# Reading a Predicted Interface: A Minibinder Against SUI1-like 2

The target is protein translation factor SUI1-like 2 from Tupanvirus; the sequence used may be one domain of it.

Target sequence: MQDEITFDPILDLANSLAKTNDKVHIRIKQRNGKKSTTTVENLPKNLNIQTIAKKMRKTFHCNGAVQTNDDGSHIMLFGDQRLTAKNFLINNKIVEEANISVHGY

Starting binder sequence: SIEYMVYLFKELMRERREKGLPPIFEEVEDIIEKLAKEQGFSEDEGDKLYDKMQKAYMKFLEQ

Backbone model:
Amino acid sequence: MQDEITFDPILDLANSLAKTNDKVHIRIKQRNGKKSTTTVENLPKNLNIQTIAKKMRKTFHCNGAVQTNDDGSHIMLFGDQRLTAKNFLINNKIVEEANISVHGY
Amino acid sequence: SIEYMVYLFKELMRERREKGLPPIFEEVEDIIEKLAKEQGFSEDEGDKLYDKMQKAYMKFLEQ
């Protein structure tokens, strides 16, 4: 782990990518200001994603669902719920802020 | 018409379930939105369509 390994740009890139892949990702798909969905991806596997989604819908007063695709399951929320979802995860101590990456505009 | 586009949305969702494909809202909504643009839907009509598709999707999931 000496200086030569520390300055290896390929290893540094791989470590950066691995850290990004460990995070919870909050994304938006927005067609226009009124037509958007927010997804919460890569929640820790030990959590009940259905219960979290249900609590989010009730707390944010929005519709939403757990969706499953080839990459796994994620929470989809109607509307731009990026900030509310981030705050919910932090305030309920579900995910630390350092482990959340919010994407989009 | 909006009602016809909602019908198509419901039929596409049902077809995906029958084929064992994941019923992802955004994928089907994108198809319907493109058809609505081709039919010349106004912004108001498009917004009403989106709201009705959202409600239809939530009802579909209860089944």
């Amino acid at each position: 782990m000496q200086d030569e390994i520390t300055f290896d740009p390929i290893l540094d890139l791989a470590n950066s990518l691995a850290k990004t892949n460990d995070k919870v990702h909050i994304r938006i798909k927005q067609r226009n200001g009124k037509k958007s969905t927010t997804t919460v991806e890569n929640l820790p596997k030990n959590l009940n994603i259905q219960t979290i989604a249900k609590k989010m819908r009730k707390t944010f007063h929005c519709n939403g669902a757990v969706q499953t695709n080839d990459d796994g399951s994620h929470i989809m929320l109607f509307g731009d719920q990026r900030l509310t979802a981030k705050n919910f995860l932090i305030n309920n101590k579900i995910v630390e802020e350092a482990n959340i990456s919010v994407h989009g505009y | 018409s909006i009602e016809y586009m909602v019908y198509l949305f419901k039929e596409l969702m049902r077809e995906r379930r029958e084929k064992g494909l994941p019923p992802i809202f955004e994928e089907v909504e994108d198809i319907i939105e493109k058809l609505a643009k081709e039919q010349g839907f106004s912004e108001d009509e498009g917004d009403k369509l989106y709201d009705k598709m959202q409600k239809a999707y939530m009802k579909f999931l209860e089944q």

The structures here are computed models, and each verdict of better or worse comes from predicted interface scores, not from measured affinities.

## Step 1: Gln54 to Glu

Q: Position 54 of the binder lies in its third helix. The change from Gln54 to Glu keeps the side chain about the same size but gives it a negative charge. How does the new version compare with the starting design?

A: It is a better predicted binder, and it becomes the working design. Gln54 hydrogen-bonds to the target's Asn63 and lies against its Phe78. Glu54 keeps both contacts and also packs against Asn63. The likely reason is charge: this face of the target is rich in lysine and arginine, which should favor an acid nearby.

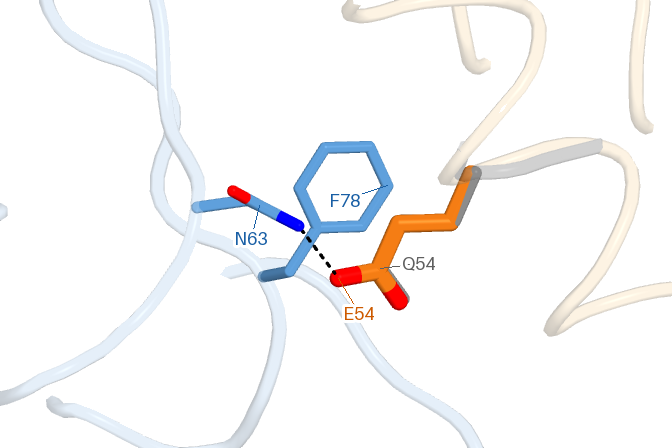
Close-up of Gln54 to Glu, with the old side chain in gray, the new one in orange and the target's Asn63 and Phe78 in blue. These views use one predicted model apiece and draw its polar contacts as dashes; some don't hold up in repeat predictions, and the text doesn't count them.

## Step 2: Glu26 to Gln

Q: Glu26 sits near the start of the binder's second helix. The change from Glu26 to Gln keeps the length and the polarity but removes the charge. What happens to the prediction?

A: The variant falls far behind the working design, which stays as it is. In the working design, Glu26 packs against the target's Lys29 and Thr37 and hydrogen-bonds to Thr37 and Gln67. With Gln26 the model no longer settles on a trustworthy arrangement, so there are no new contacts to compare. Since size barely changes, the lost negative charge, close to Lys29, is the probable cause.

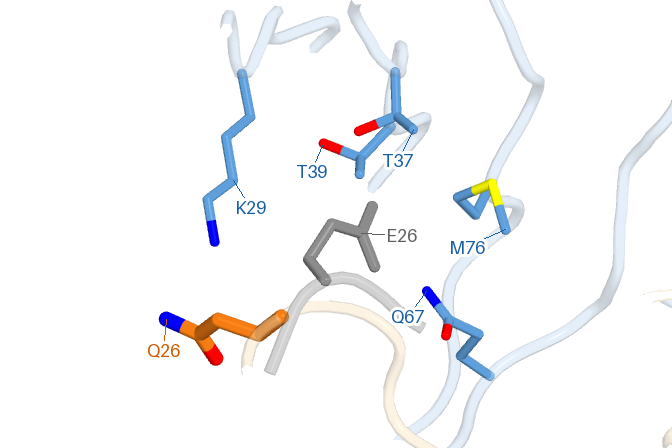
Close-up of Glu26 to Gln, laid onto the earlier design's pose, with the target's Lys29, Thr37, Thr39, Gln67 and Met76.

## Step 3: Asp47 to Lys

Q: Asp47 is near the start of the third helix. The change from Asp47 to Lys swaps a short acid for a long base. Does the target accept it?

A: By the model, the variant is far less likely to bind, and Asp47 stays. That aspartate forms a salt bridge with the target's Arg31 and packs against its Lys35. Lys47 leaves the model without a reliable pose. A plausible reading is that a positive charge is repelled where the target is already positive.

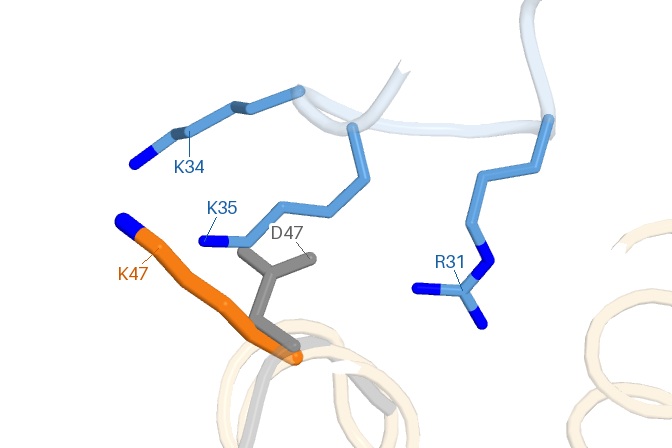
Close-up of Asp47 to Lys, laid onto the earlier design's pose, with the target's Arg31, Lys34 and Lys35.

## Step 4: Gly46 to Ala

Q: Gly46, also near the start of the third helix, has no side chain beyond a hydrogen. The change from Gly46 to Ala adds a single methyl group. Does so small an addition matter?

A: Predicted binding is essentially unchanged, and the working design keeps its glycine. The backbone of Gly46 hydrogen-bonds to the target's Arg31, a contact that Ala46 lacks. Elsewhere, the binder's Asp30 gains salt bridges with the target's Lys29 and Arg31, and its Glu33 gains a hydrogen bond to the backbone of Asn32. These gains may offset the loss.

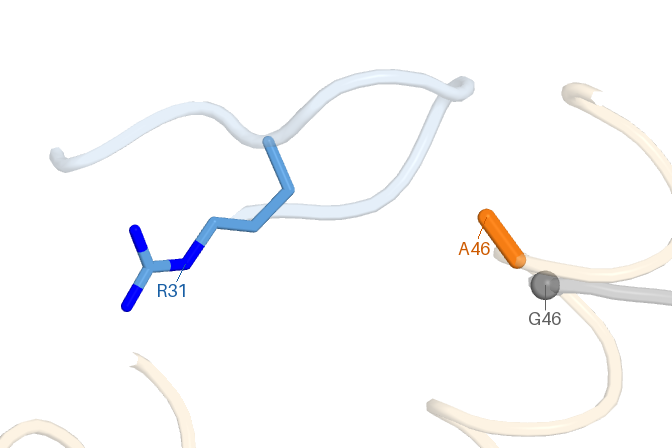
Close-up of Gly46 to Ala, with the target's Arg31.

## Step 5: Glu54 to Lys

Q: Position 54 comes up again, now carrying the glutamate from the first step. The change from Glu54 to Lys reverses its charge. Where does that leave the binder?

A: It comes out far behind in the prediction, so Glu54 remains. The hydrogen bond to the target's Asn63 disappears, leaving only packing against Phe78. The whole pose shifts too, and the binder's Glu33 loses its salt bridge with the target's Arg31. Placing a positive charge against a largely positive surface probably explains much of this.

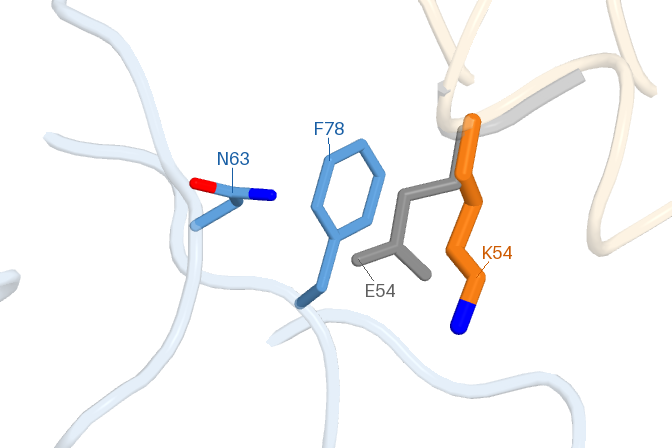
Close-up of Glu54 to Lys, with the target's Asn63 and Phe78.

## Step 6: Lys37 to Thr

Q: Lys37 sits toward the end of the second helix. The change from Lys37 to Thr shortens the side chain and removes its positive charge. Is the lysine needed?

A: The two versions rank about the same, and the working design stands. Lys37 packs against the target's Asn32, while Thr37 makes no steady contact with the target. That single contact seems to contribute little to the prediction.

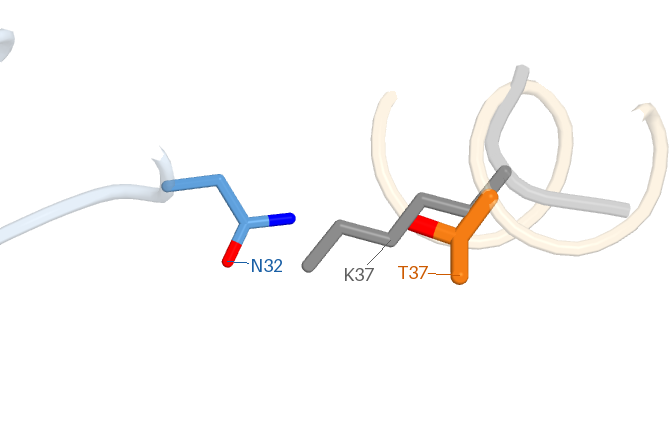
Close-up of Lys37 to Thr, with the target's Asn32.

## Step 7: Tyr50 to Phe

Q: Tyr50 lies in the middle of the third helix. The change from Tyr50 to Phe keeps the aromatic ring and removes only its hydroxyl group. Is the hydroxyl worth having?

A: Predicted binding is improved without it, and Phe50 joins the working design. Tyr50 packs against the target's Arg31, Lys35 and Phe78, and its side chain hydrogen-bonds to the backbone of Ser36. Phe50 gives up that hydrogen bond but keeps all three packing contacts. The ring therefore appears to matter more here than the hydroxyl.

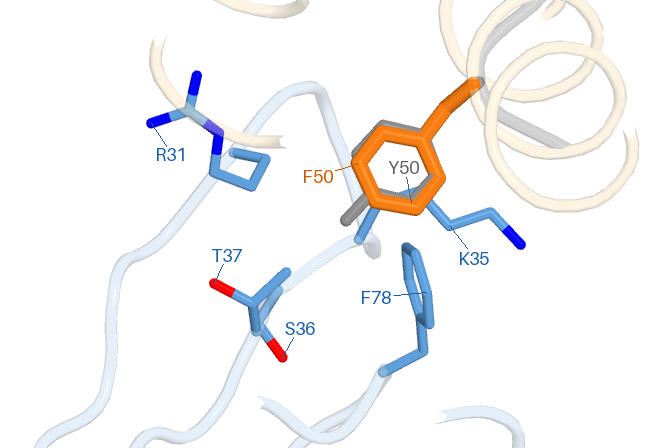
Close-up of Tyr50 to Phe, with the target's Arg31, Lys35, Ser36, Thr37 and Phe78.

## Step 8: Ile24 to Tyr

Q: Ile24 is in the loop just before the second helix. The change from Ile24 to Tyr replaces a compact greasy side chain with a larger aromatic one that can also hydrogen-bond. Does the extra reach help?

A: The variant is a poorer predicted binder, so Ile24 stays. The local contacts alone would suggest otherwise: Ile24 packs only against the target's Gln67, whereas Tyr24 also packs against His74 and hydrogen-bonds to Asn69. Meanwhile the binder's Glu26 loses its packing against Lys29. The contacts don't settle the matter, though the bulk of tyrosine may disturb its neighbors.

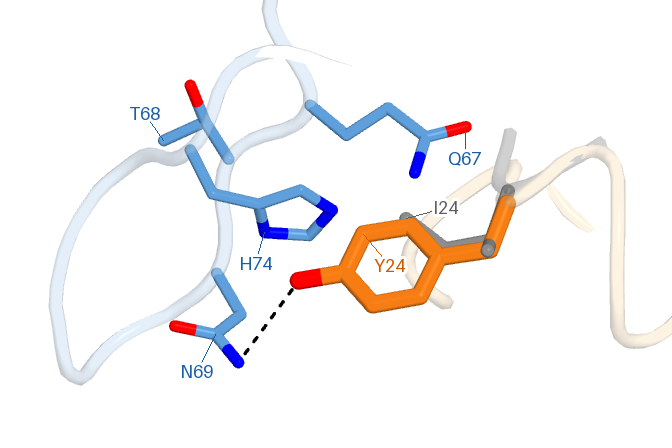
Close-up of Ile24 to Tyr, with the target's Gln67, Thr68, Asn69 and His74.

## Step 9: Lys48 to Arg

Q: Lys48 is in the third helix, next to Asp47. The change from Lys48 to Arg exchanges one positively charged side chain for another. Does the prediction register it?

A: There is no real difference, and the working design keeps its lysine. Neither Lys48 nor Arg48 makes steady contact with the target. With the charge preserved and no contact at stake, a flat result is unsurprising.

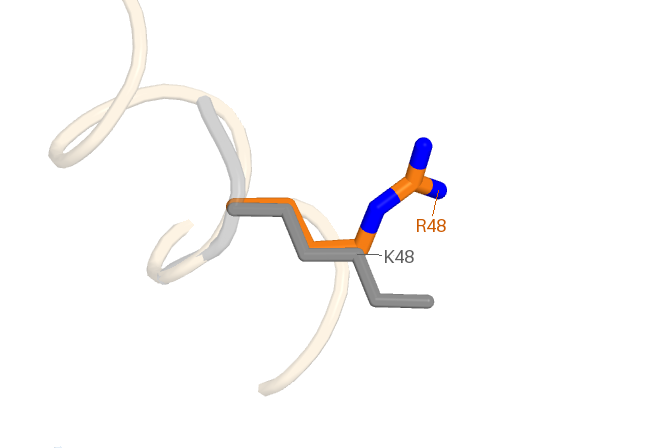
Close-up of Lys48 to Arg, where no target residue is close enough to be drawn.

## Step 10: Glu29 to Ser, Lys37 to Arg and Glu43 to Asn

Q: Three changes arrive together: Glu29 to Ser and Lys37 to Arg in the second helix, and Glu43 to Asn at the start of the third. Two acids become neutral, and one base becomes another. What is the combined effect?

A: The trio comes out ahead in the prediction, and all three changes enter the working design. Ser29 hydrogen-bonds to the target's Arg31, where Glu29 had a salt bridge. Arg37 packs against Asn32, which Lys37 was not touching in the preceding model. Asn43 still packs against Gly33, but a hydrogen bond from the backbone of position 43 to Asn32 is gone. The binder's Asp47 also gains packing against Gly33 and Lys34. Because the changes came together, none can be given the credit.

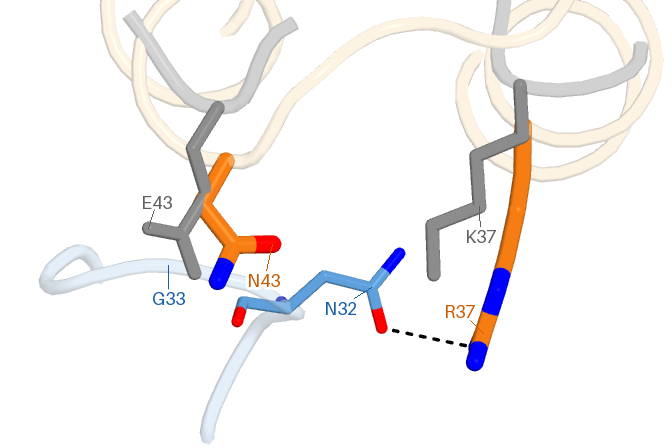
Close-up of Glu43 to Asn and Lys37 to Arg, with the target's Asn32 and Gly33.

## Step 11: Met58 to Ser

Q: Met58 lies toward the end of the third helix. The change from Met58 to Ser trades a long, greasy side chain for a small polar one. Can the interface spare the methionine?

A: Predicted affinity drops sharply, and Met58 stays. Methionine packs against the target's Asn63 and Gly64; serine has only a marginal contact with Asn63. The simplest inference is that serine is too small and too polar to fill the same space.

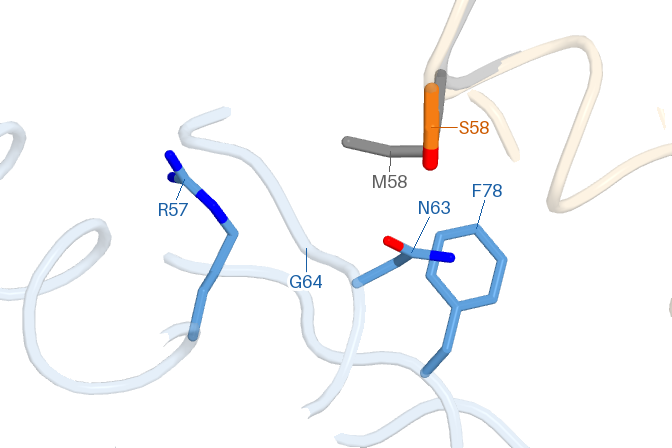
Close-up of Met58 to Ser, with the target's Arg57, Asn63, Gly64 and Phe78.

## Step 12: Pro23 to Val

Q: Pro23 belongs to the loop leading into the second helix. The change from Pro23 to Val removes a rigid ring and puts a branched greasy side chain in its place. How does the model respond?

A: Valine makes a better predicted binder, and Val23 is carried forward. Neither residue has more than a slight contact with the target's Gln67, so direct contact does not explain the gain. Nearby, the binder's Pro22 now packs against the target's Asn69, and Glu26 packs against Lys29 and Thr37. Against that, Asp30 loses its salt bridges with Lys29 and Arg31. Perhaps the loop settles differently, but the cause remains uncertain.

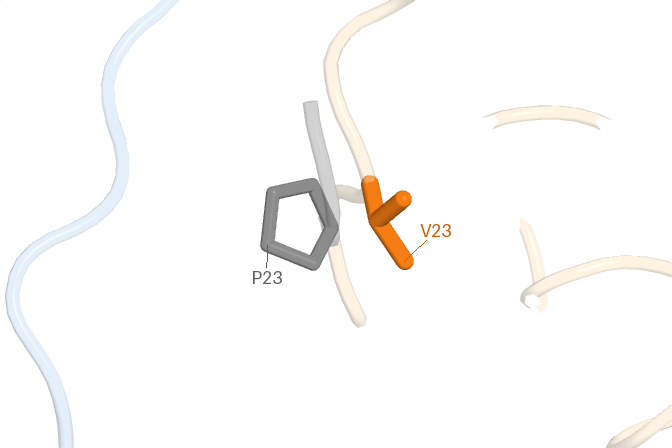
Close-up of Pro23 to Val, where no target residue is close enough to be drawn.

## Step 13: Glu26 to Asp

Q: Glu26 is changed once more, this time to Asp, which keeps the negative charge on a shorter side chain. Is the shorter acid good enough?

A: It ranks level with the working design, which keeps Glu26. Both acids pack against the target's Lys29 and Thr37 and hydrogen-bond to Thr37. Asp26 loses the hydrogen bond to Gln67 but gains a salt bridge with Arg31. Taken with the glutamine result, this suggests that charge matters more than length here.

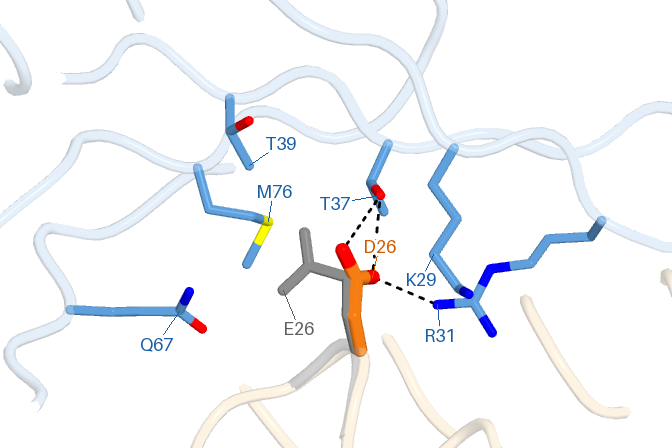
Close-up of Glu26 to Asp, with the target's Lys29, Arg31, Thr37, Thr39, Gln67 and Met76.

## Step 14: Asp30 to Tyr, Glu54 to Val and Met58 to Ala

Q: Another three changes come as a group: Asp30 to Tyr in the second helix, and Glu54 to Val and Met58 to Ala in the third. Two acids are lost and a methionine is trimmed. What does the prediction make of the group?

A: The group is far less likely to bind, by the model, and none of it is kept. In the working design Asp30 only grazes the target's Lys29 and Arg31. Glu54 hydrogen-bonds to Asn63 and packs against Phe78, and Met58 packs against Asn63 and Gly64. The variant has no dependable pose, so its own contacts cannot be read. The loss cannot be divided among the three, although other substitutions at 54 and 58 also cost heavily on their own.

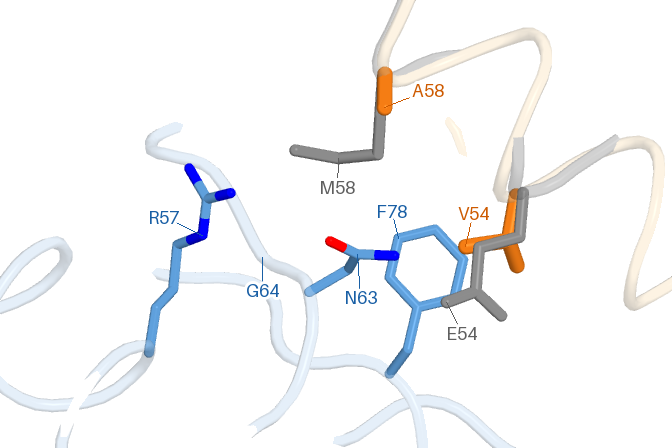
Close-up of Met58 to Ala and Glu54 to Val, laid onto the earlier design's pose, with the target's Arg57, Asn63, Gly64 and Phe78.

## Step 15: Tyr57 to Val

Q: Tyr57 sits in the third helix, just before Met58. The change from Tyr57 to Val removes both the aromatic ring and the hydroxyl. What is the consequence?

A: Predicted binding is reduced, and Tyr57 stays. Tyrosine hydrogen-bonds to the target's Gln67 and packs against Met76 and Phe78, while valine retains only the packing against Phe78. The binder's Asp30 gains salt bridges with Lys29 and Arg31, but that does not rescue the ranking. Valine is probably too small to cover the same area.

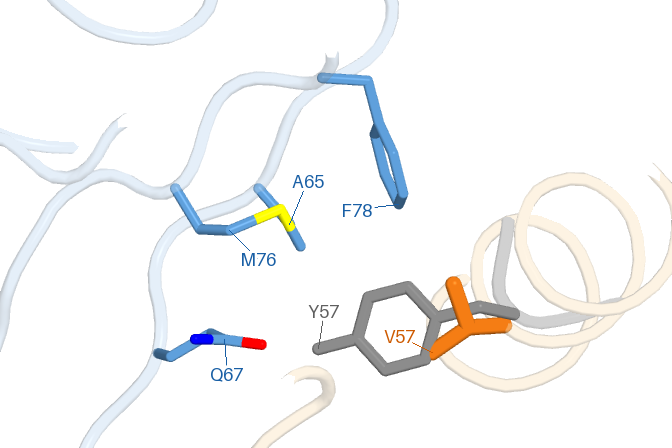
Close-up of Tyr57 to Val, with the target's Ala65, Gln67, Met76 and Phe78.

## Step 16: Pro22 to Asp, Asn43 to Asp and Glu54 to Leu

Q: This step combines Pro22 to Asp in the loop with Asn43 to Asp and Glu54 to Leu in the third helix. Two positions gain an acid while one loses it. How does the balance fall?

A: The combination is a much poorer predicted binder, and the working design is unchanged. There, Pro22 packs against the target's Asn69, Asn43 packs against Gly33 and hydrogen-bonds to the backbone of Asn32, and Glu54 holds Asn63 and Phe78. The variant yields no pose worth trusting. Losing the acid at 54 may well contribute, but the step does not separate the three effects.

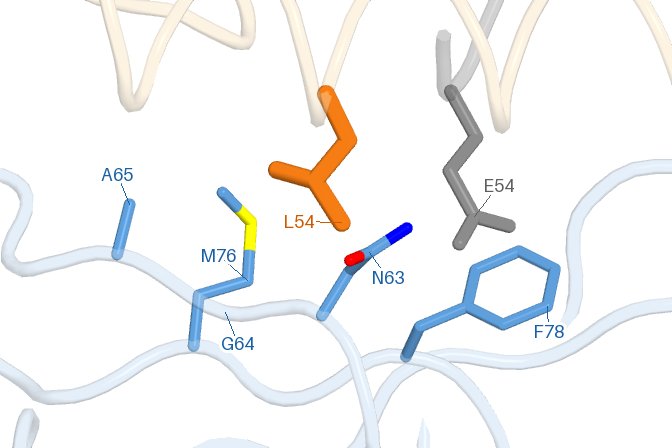
Close-up of Glu54 to Leu, with the target's Asn63, Gly64, Ala65, Met76 and Phe78.

## Step 17: Arg37 to Ser

Q: Arg37, brought in with the earlier trio, is now changed alone to Ser, which is short and uncharged. Does the arginine matter?

A: Predicted binding stays about where it was, and Arg37 is retained. Arginine packs against the target's Asn32, and serine makes no steady contact. The binder's Asn43 also loses its hydrogen bond to the backbone of Asn32. As with threonine earlier, contact from position 37 appears to be dispensable.

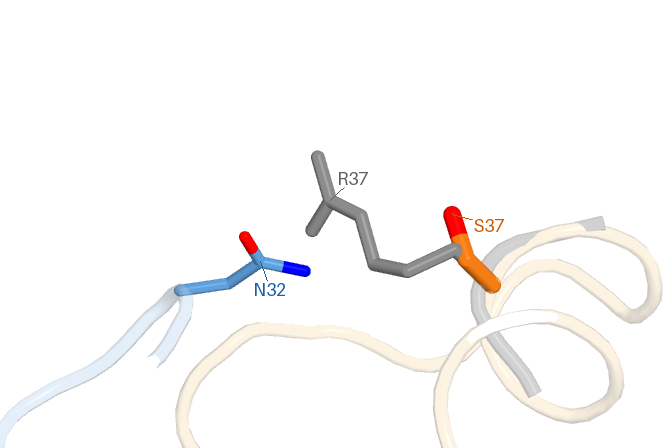
Close-up of Arg37 to Ser, with the target's Asn32.

## Step 18: Asp51 to Tyr

Q: Asp51 follows Phe50 in the third helix. The change from Asp51 to Tyr replaces a small acid with a large, uncharged aromatic. Is that a fair exchange?

A: The variant ranks behind the working design, so Asp51 stays. Aspartate forms a salt bridge with the target's Lys35, which Tyr51 scarcely meets. The binder's Asp47 also loses its packing against Lys34. The missing negative charge beside a lysine is the likeliest reason.

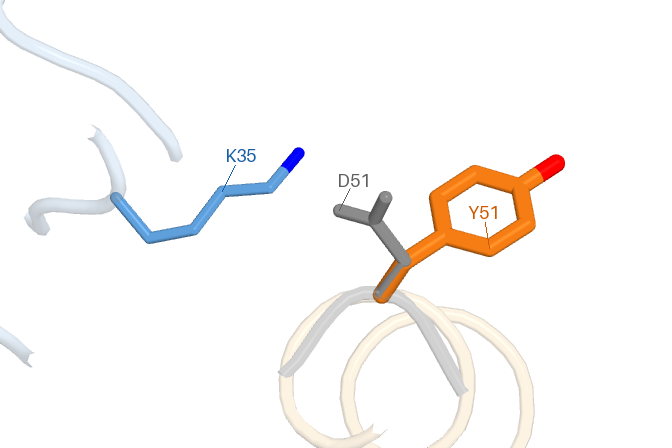
Close-up of Asp51 to Tyr, with the target's Lys35.

## The final design

The overall best is the working design after Pro23 to Val. It also carries Gln54 to Glu, Tyr50 to Phe, Glu29 to Ser, Lys37 to Arg and Glu43 to Asn. It is predicted to be a far better binder than the starting design.

Final binder sequence: SIEYMVYLFKELMRERREKGLPVIFEEVSDIIEKLAREQGFSNDEGDKLFDKMEKAYMKFLEQ

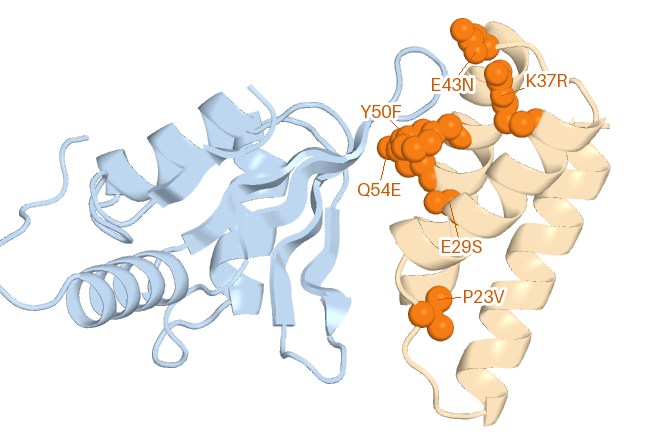
The whole final complex, with the target in pale blue, the binder in pale orange and the side chains that differ from the start shown as orange spheres.

## What this target wants from a binder

The predictions favor acids facing the target's basic patch of Lys29, Arg31, Lys34 and Lys35. Position 26 needs a negative charge, and glutamate and aspartate serve about equally well. Aspartate is favored at 47 and 51. At 54, glutamate beats glutamine and lysine; valine and leucine appear only in groups that fare badly, so their own effects are less certain.

Beside this patch, the target offers a greasier surface around Met76 and Phe78. The predictions favor phenylalanine over tyrosine at 50, but tyrosine over valine at 57, so hydroxyl groups must be judged position by position. Phe25 packs here too, though it was never varied. Met58 covers Asn63 and Gly64, and serine is a poor substitute.

In the loop, isoleucine is preferred to tyrosine at 24 and valine to proline at 23, for reasons the contacts leave unclear. Position 37 is tolerant, and the single substitutions at 46 and 48 made little difference. Serine at 29 and asparagine at 43 came in as part of a successful trio, so their separate worth is unknown.

The main things to avoid are positive charge at 47 or 54, loss of the acid at 26 or 51, and trimming the large side chains at 57 and 58. A new contact is not proof of progress either: tyrosine at 24 gained two and still ranked lower.